Mutations in an antibody Fv modelled against ferrous iron transport protein A

The target is ferrous iron transport protein A from Chloroflexales.

Target sequence: MTAPRIPLSDVPVGQSATIITLGVVGPLRRRLLALGLIPGETLTVTRVAPLGDPLEIELKGYRLSLRKADAGQILVSG

Starting Fv, numbered sequentially along each chain: VH: DVQLQESGPSLVKPSQTLSLTCSVTGDSVTSQSWSWIRKFPGNRLEYMGYVSDSGSTVYNPSLKSRISITRDTSKNQYYLDLNSVTTEDTATYYCANENGKYWGQGTLVTVSA VL: DIVLTQSPATLSVTPGNSVSLSCRASQSVKFLLHWYQQKSHESPRLLIKYAVKLASGIPSRFRGRGRGTRFRLSINSVETEDFGMYFCQQLVSDVMTFGGGTKLEIK

Co-folded model of the target and the binder:
């Protein structure tokens, strides 16, 4: 069975997901890849700011804030 | 601004093939998976199957020998064929996109002698 | 096969009161559960994505909660436009089955 492709912005706080694709482009894409946001890696959404943006993720023990719009272009599997 | 619209016959005789078209505007039929769902009298929903962005298909096992979902990328449409229908197949048929945000208006298909 | 059991089958409520609808899965679906509303003669409308996320354009009186096998949809201060059918759907399997539905009707 194939889990659905989910925008990272839709993963609930406290849940983990595995990166399928990075839909972001240009300098942001290069930066995210360099920080380890690559296909096959598992991340956890650790918090979301009160207005729903930005969100914080944890990957390999370190944390990263993402704008909701940028997270929306990253597809993960649940 | 994605829109889906079902079209096809509203009346089909038992043992015939039910054939429906879903026309997609505002997005490509190759951009995601596209589903067929039906609603029986009595308000029960049944997930029938999908065609993926790559063109592969998955079908509900309860329908597996009777169902075919295909697409035509040049017309931006995808199709449902349901063979050997009976009165039990009377339902409102919907097309829907992968995440369930966009649905067609639905088309009632009655299977009757 | 993943079976979704919705309860109650019918729920009668006076507008202004709050309700909670249940969806139970036969095995864990994690957070991969959607809620839909369907009014008479309309297509299903996505209310809640992934157990807890409010879908675009849906009023904040709708709230989803739960994970694993037990999920609830809450409607605070039910409005007259809220009456109709409510369905849960699991997204774990490729055959993304629906629950049997709860009919929300005026008391």
């Amino acid at each position: 069975m194939t889990a659905p492709r989910i925008p990272l912005s839709d993963v609930p706080v406290g849940q983990s997901a595995t990166i399928i694709t990075l839909g972001v482009v240009g300098p942001l894409r290069r930066r995210l890849l360099a920080l380890g946001l690559i296909p096959g890696e598992t991340l956890t959404v650790t918090r979301v700011a009160p207005l729903g943006d930005p969100l914080e993720i944890e990957l390999k023990g370190y944390r990263l804030s993402l704008r909701k719009a940028d997270a929306g272009q990253i597809l993960v599997s649940g | 601004d994605v829109q889906l619209q079902e079209s096809g016959p509203s009346l089909v005789k038992p043992s015939q093939t039910l054939s429906l078209t879903c026309s997609v505007t505002g997005d490509s039929v190759t951009s995601q998976s596209w589903s067929w769902i039906r609603k029986f009298p009595g308000n029960r929903l049944e997930y029938m199957g999908y065609v993926s962005d790559s063109g592969s298909t998955v079908y509900n096992p309860s329908l597996k020998s009777r169902i075919s979902i295909t697409r035509d990328t040049s017309k931006n449409q995808y199709y449902l064929d349901l063979n050997s229908v009976t009165t039990e197949d009377t339902a409102t048929y919907y097309c829907a996109n992968e995440n369930g945000k966009y649905w067609g208006q639905g088309t009632l298909v009655t299977v009757s002698a | 096969d993943i079976v979704l059991t919705q309860s109650p089958a019918t729920l009668s409520v006076t507008p202004g009161n709050s309700v909670s609808l249940s969806c139970r899965a036969s095995q864990s679906v994690k957070f991969l559960l959607h809620w839909y509303q369907q009014k008479s003669h309309e297509s299903p409308r996505l209310l809640i994505k992934y157990a807890v996320k409010l879908a675009s354009g849906i009023p904040s009186r709708f709230r989803g909660r739960g994970r694993g096998t037990r999920f609830r949809l809450s409607i605070n201060s039910v409005e007259t436009e809220d009456f109709g059918m409510y369905f849960c759907q699991q997204l774990v399997s490729d055959v993304m089955t629906f629950g049997g539905g709860t009919k929300l009707e005026i008391k």

All structures and outcomes here are computed by a structural model, and none has been verified by experiment.

The first candidate changes light-chain D to K at position 94, in CDR-L3, where the aspartate grazes target M1 and T2. It is superior by the score, and the mutation is kept. The lysine lies against M1, possibly because its longer aliphatic stem suits methionine.

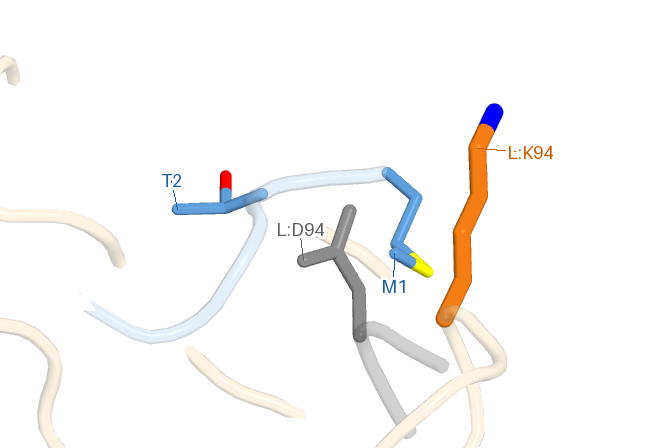
Light-chain D94K near target M1 and T2, with the old side chain gray, the new one orange and target residues blue. The close-ups each come from a single predicted structure, whose polar contacts are dashed; the text follows the consensus of the predictions, so the two can differ.

The next candidate changes heavy-chain E to D at position 98 and light-chain Y to D at position 50. E98, in CDR-H3, forms a salt bridge with target R5, while Y50, in CDR-L2, rests against target I6 and D10. Predicted binding is far weaker, and no reliable pose emerges. A shortened acid may miss R5, and an acid replacing the ring may repel D10.

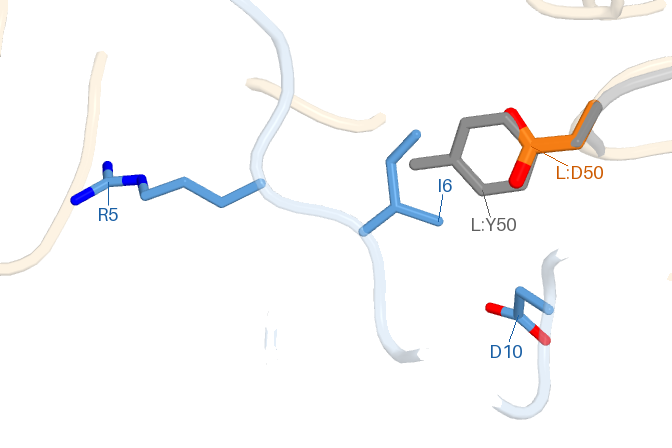
Light-chain Y50D, overlaid on the earlier pose, with target R5, I6 and D10.

Light-chain L to D at position 91 replaces a CDR-L3 leucine that brushes target P4. The mutation is predicted to destabilize the complex greatly. The aspartate still brushes P4, but heavy-chain D53 and E98 both lose their salt bridges to target R5. A charge beside the nonpolar proline may shift the neighbouring interface.

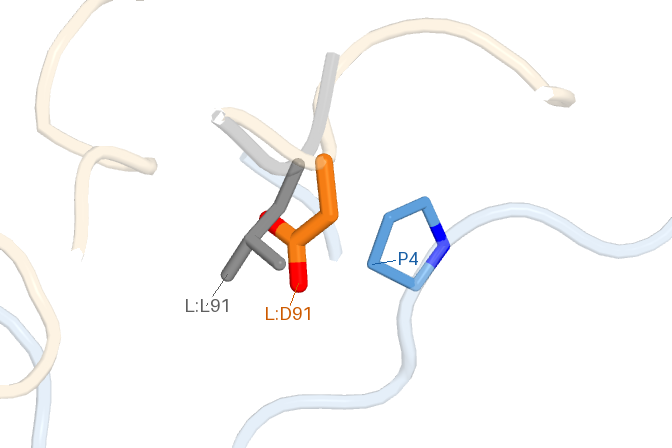
Light-chain L91D with target P4.

Another candidate combines heavy-chain S to R at position 33 with light-chain V to A at position 92. The serine, in CDR-H1, has slight contact with target R5, as the valine does with target M1. The modelled interaction gets stronger, and both mutations join K94 in the best design so far. R33 hydrogen-bonds to the target's A3 backbone and lies along R5, while A92 makes no lasting contact. The new contacts may outweigh repulsion between the arginines, although this pairing cannot apportion the gain.

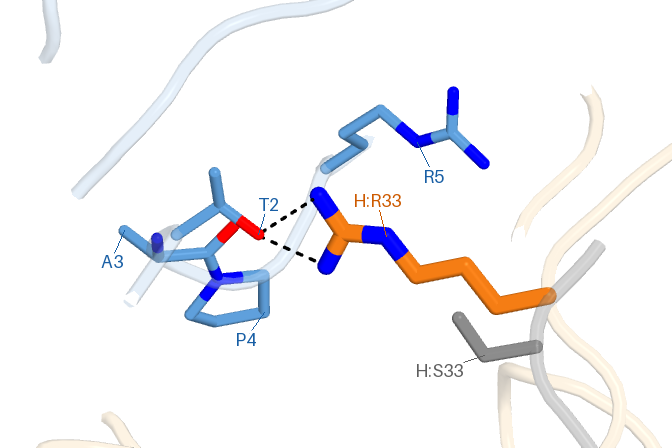
Heavy-chain S33R with target T2, A3, P4 and R5.

In heavy-chain CDR-H2, Y to L at position 50 accompanies D to L at position 53. The tyrosine skims target T2, and the aspartate pairs with target R5. This candidate is inferior by the score. Neither leucine engages the target, and the bridge from heavy-chain E98 also disappears, suggesting that R5 loses its anchorage.

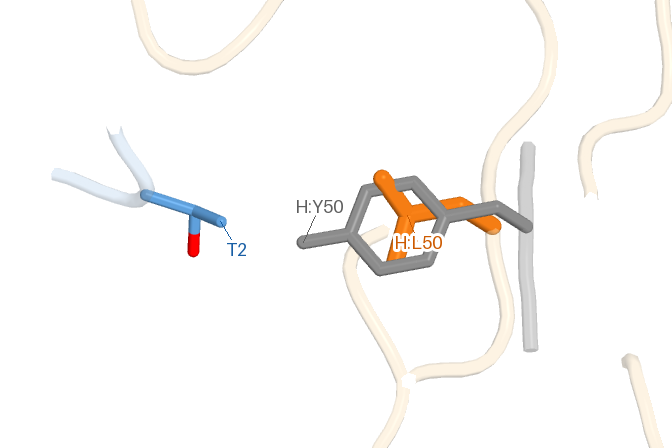
Heavy-chain Y50L with target T2.

Heavy-chain E to D at position 98, tested alone, shortens a salt-bridge partner of target R5. The candidate is predicted to bind more weakly than the best design so far. D98 keeps the charge but holds no contact, probably because it is one methylene too short.

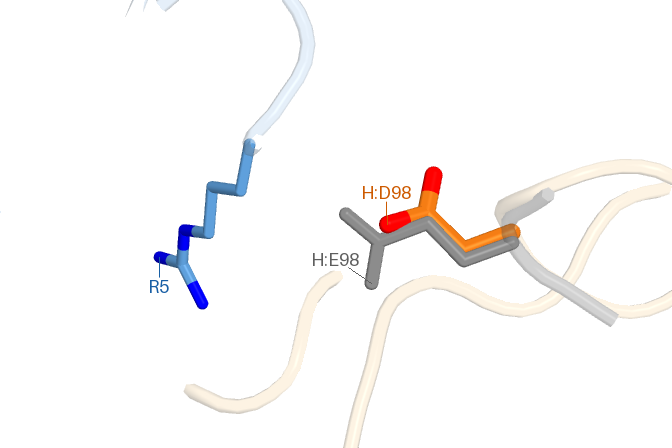
Heavy-chain E98D with target R5.

Heavy-chain V to K at position 58 alters a CDR-H2 residue with no persistent target contact. The score is essentially unchanged, and the valine stays. The lysine only grazes target M1 and T2, apparently too lightly to matter.

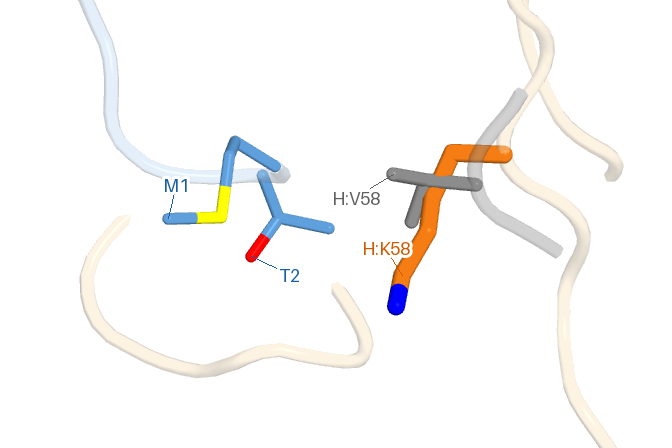
Heavy-chain V58K with target M1 and T2.

Light-chain L to H at position 91 replaces a leucine that now sits firmly against target P4. The modelled interaction gets weaker. Histidine also sits against P4, so lost contact is not the explanation. Together with the aspartate result, this suggests a preference for a nonpolar side chain.

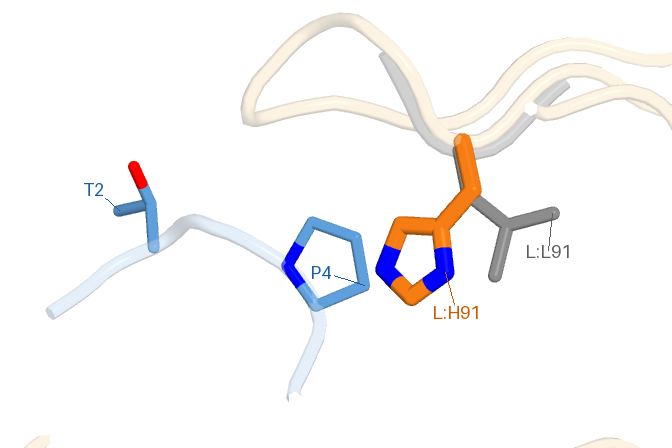
Light-chain L91H with target T2 and P4.

The next candidate pairs heavy-chain D to G at position 53 with light-chain K to R at position 30. D53 bridges to target R5, and K30, in CDR-L1, hydrogen-bonds to the target's G78 backbone. Together they are predicted to destabilize the complex. R30 bonds to the backbone of both S16 and G78, and heavy-chain R33 gains a bond to the T2 backbone. However, G53 contacts nothing steadily, and light-chain F31 leaves G78. The added hydrogen bonds seem not to repay these losses.

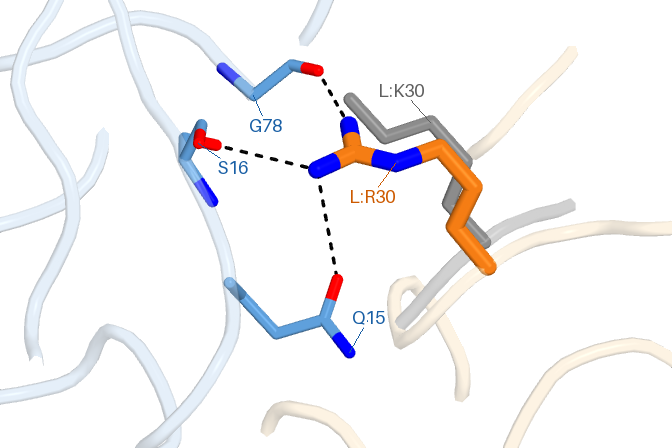
Light-chain K30R with target Q15, S16 and G78.

Heavy-chain R to K at position 33 is combined with light-chain F to R at position 31. R33 contacts target A3 and R5, while F31, in CDR-L1, nestles among target I6, P12, Q15 and G78. The candidate is far inferior by the score, and the model cannot place it with confidence. A charge probably suits the largely nonpolar F31 site poorly, though the lysine may also contribute.

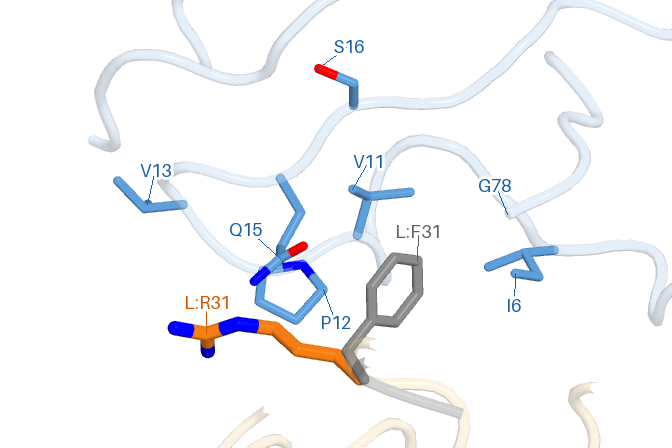
Light-chain F31R, overlaid on the earlier pose, with target I6, V11, P12, V13, Q15, S16 and G78.

Two light-chain mutations follow, F to G at position 31 and K to R at position 49. F31 covers the patch around target I6 and P12, and framework K49 forms a salt bridge with target D10. Binding is predicted to be much weaker, with no dependable pose. Since arginine retains the charge at 49, removal of the ring is the likelier cause, although neither mutation is isolated.

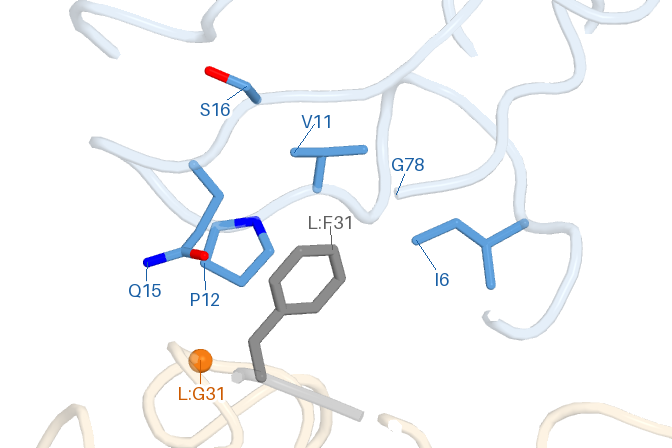
Light-chain F31G with target I6, V11, P12, Q15, S16 and G78.

In light-chain CDR-L3, A to K at position 92 comes with K to D at position 94, which restores the starting residue. Neither A92 nor K94 steadily touches the target in the best design so far. The modelled interaction weakens. The replacements make no steady contact either, yet heavy-chain E98 loses its bridge to target R5. Local contacts do not explain this, and they also cast doubt on M1 packing as the source of the earlier K94 gain.

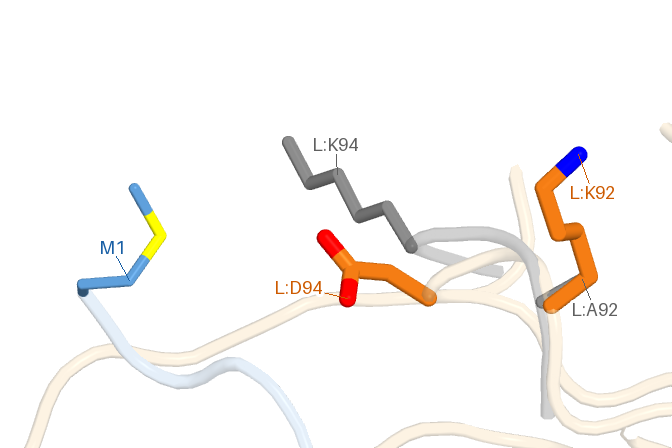
Light-chain K94D and A92K with target M1.

Heavy-chain R to A at position 33 removes the side chain that bonds to the target's A3 backbone and lies along R5. By the score, this candidate is inferior. Alanine only grazes R5, as serine did, which supports a contribution from the arginine's reach and hydrogen bonding.

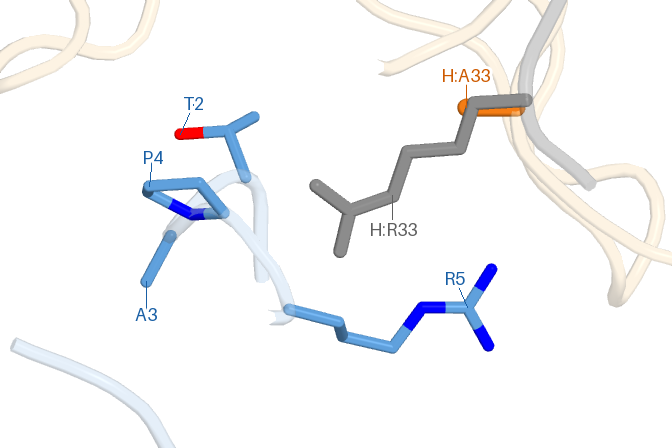
Heavy-chain R33A with target T2, A3, P4 and R5.

Heavy-chain D to Q at position 53 is paired with light-chain Y to A at position 50. The aspartate bridges to target R5, and the tyrosine covers target I6 and D10. The pair is predicted to destabilize the complex severely, leaving its pose uncertain. Losing a charge and an aromatic surface together probably loosens the hold of both chains.

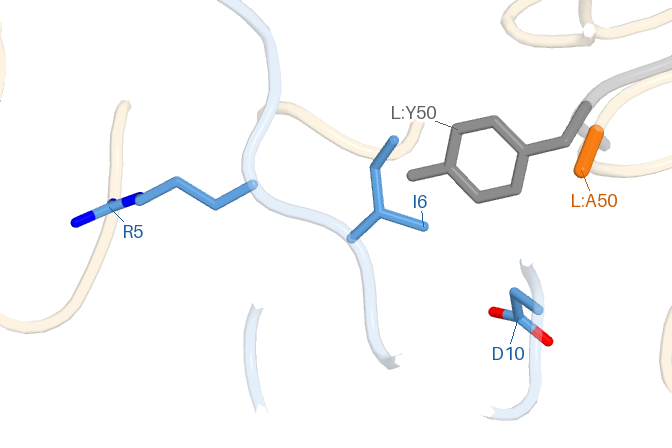
Light-chain Y50A, overlaid on the earlier pose, with target R5, I6 and D10.

Light-chain K to R at position 53 changes a CDR-L2 lysine that hydrogen-bonds to the target's S9 backbone and leans on D10. The candidate is predicted to bind more weakly. Arginine makes the same contacts, so they leave the difference unexplained.

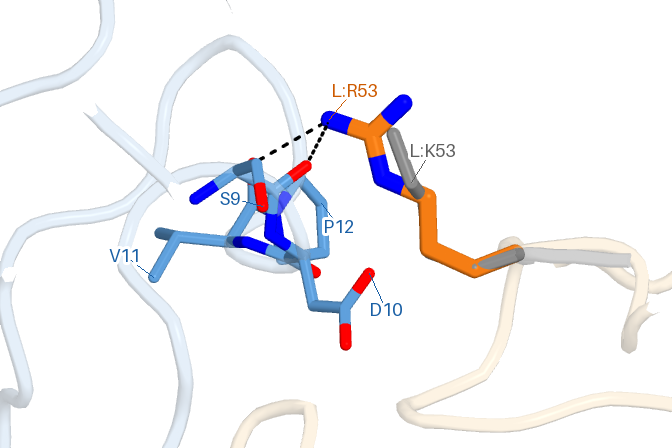
Light-chain K53R with target S9, D10, V11 and P12.

The best design overall carries heavy-chain S to R at position 33, light-chain V to A at position 92 and light-chain D to K at position 94. It is far superior to the start by the score, and its predicted interface is moderately confident.

Final sequence: VH: DVQLQESGPSLVKPSQTLSLTCSVTGDSVTSQRWSWIRKFPGNRLEYMGYVSDSGSTVYNPSLKSRISITRDTSKNQYYLDLNSVTTEDTATYYCANENGKYWGQGTLVTVSA VL: DIVLTQSPATLSVTPGNSVSLSCRASQSVKFLLHWYQQKSHESPRLLIKYAVKLASGIPSRFRGRGRGTRFRLSINSVETEDFGMYFCQQLASKVMTFGGGTKLEIK

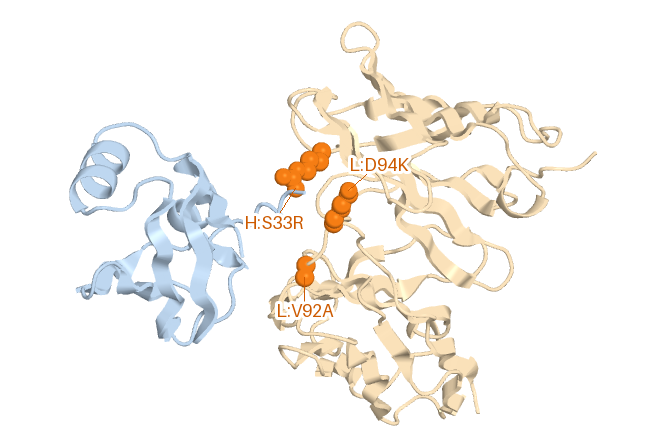
The final complex, with the target pale blue, the binder pale orange and side chains that differ from the start as orange spheres.

The predictions favor a binder that holds target R5 with two acids, heavy-chain D53 and the longer E98, while heavy-chain R33 reaches the A3 backbone. On the light chain, they favor aromatic F31 and Y50 around target I6, P12 and D10, although these residues, like heavy-chain D53, are only mutated alongside others. Nonpolar light-chain L32 and L91 meet P4, and V52 meets P12. Light-chain lysines supply the polar contacts, K49 to D10 and K53 and K30 to the S9 and G78 backbone, while K94 is favored for unclear reasons. The predictions argue against shortening or neutralizing the R5 partners, removing either light-chain ring, placing polar residues at light-chain 91, or assuming that arginine can stand in for lysine.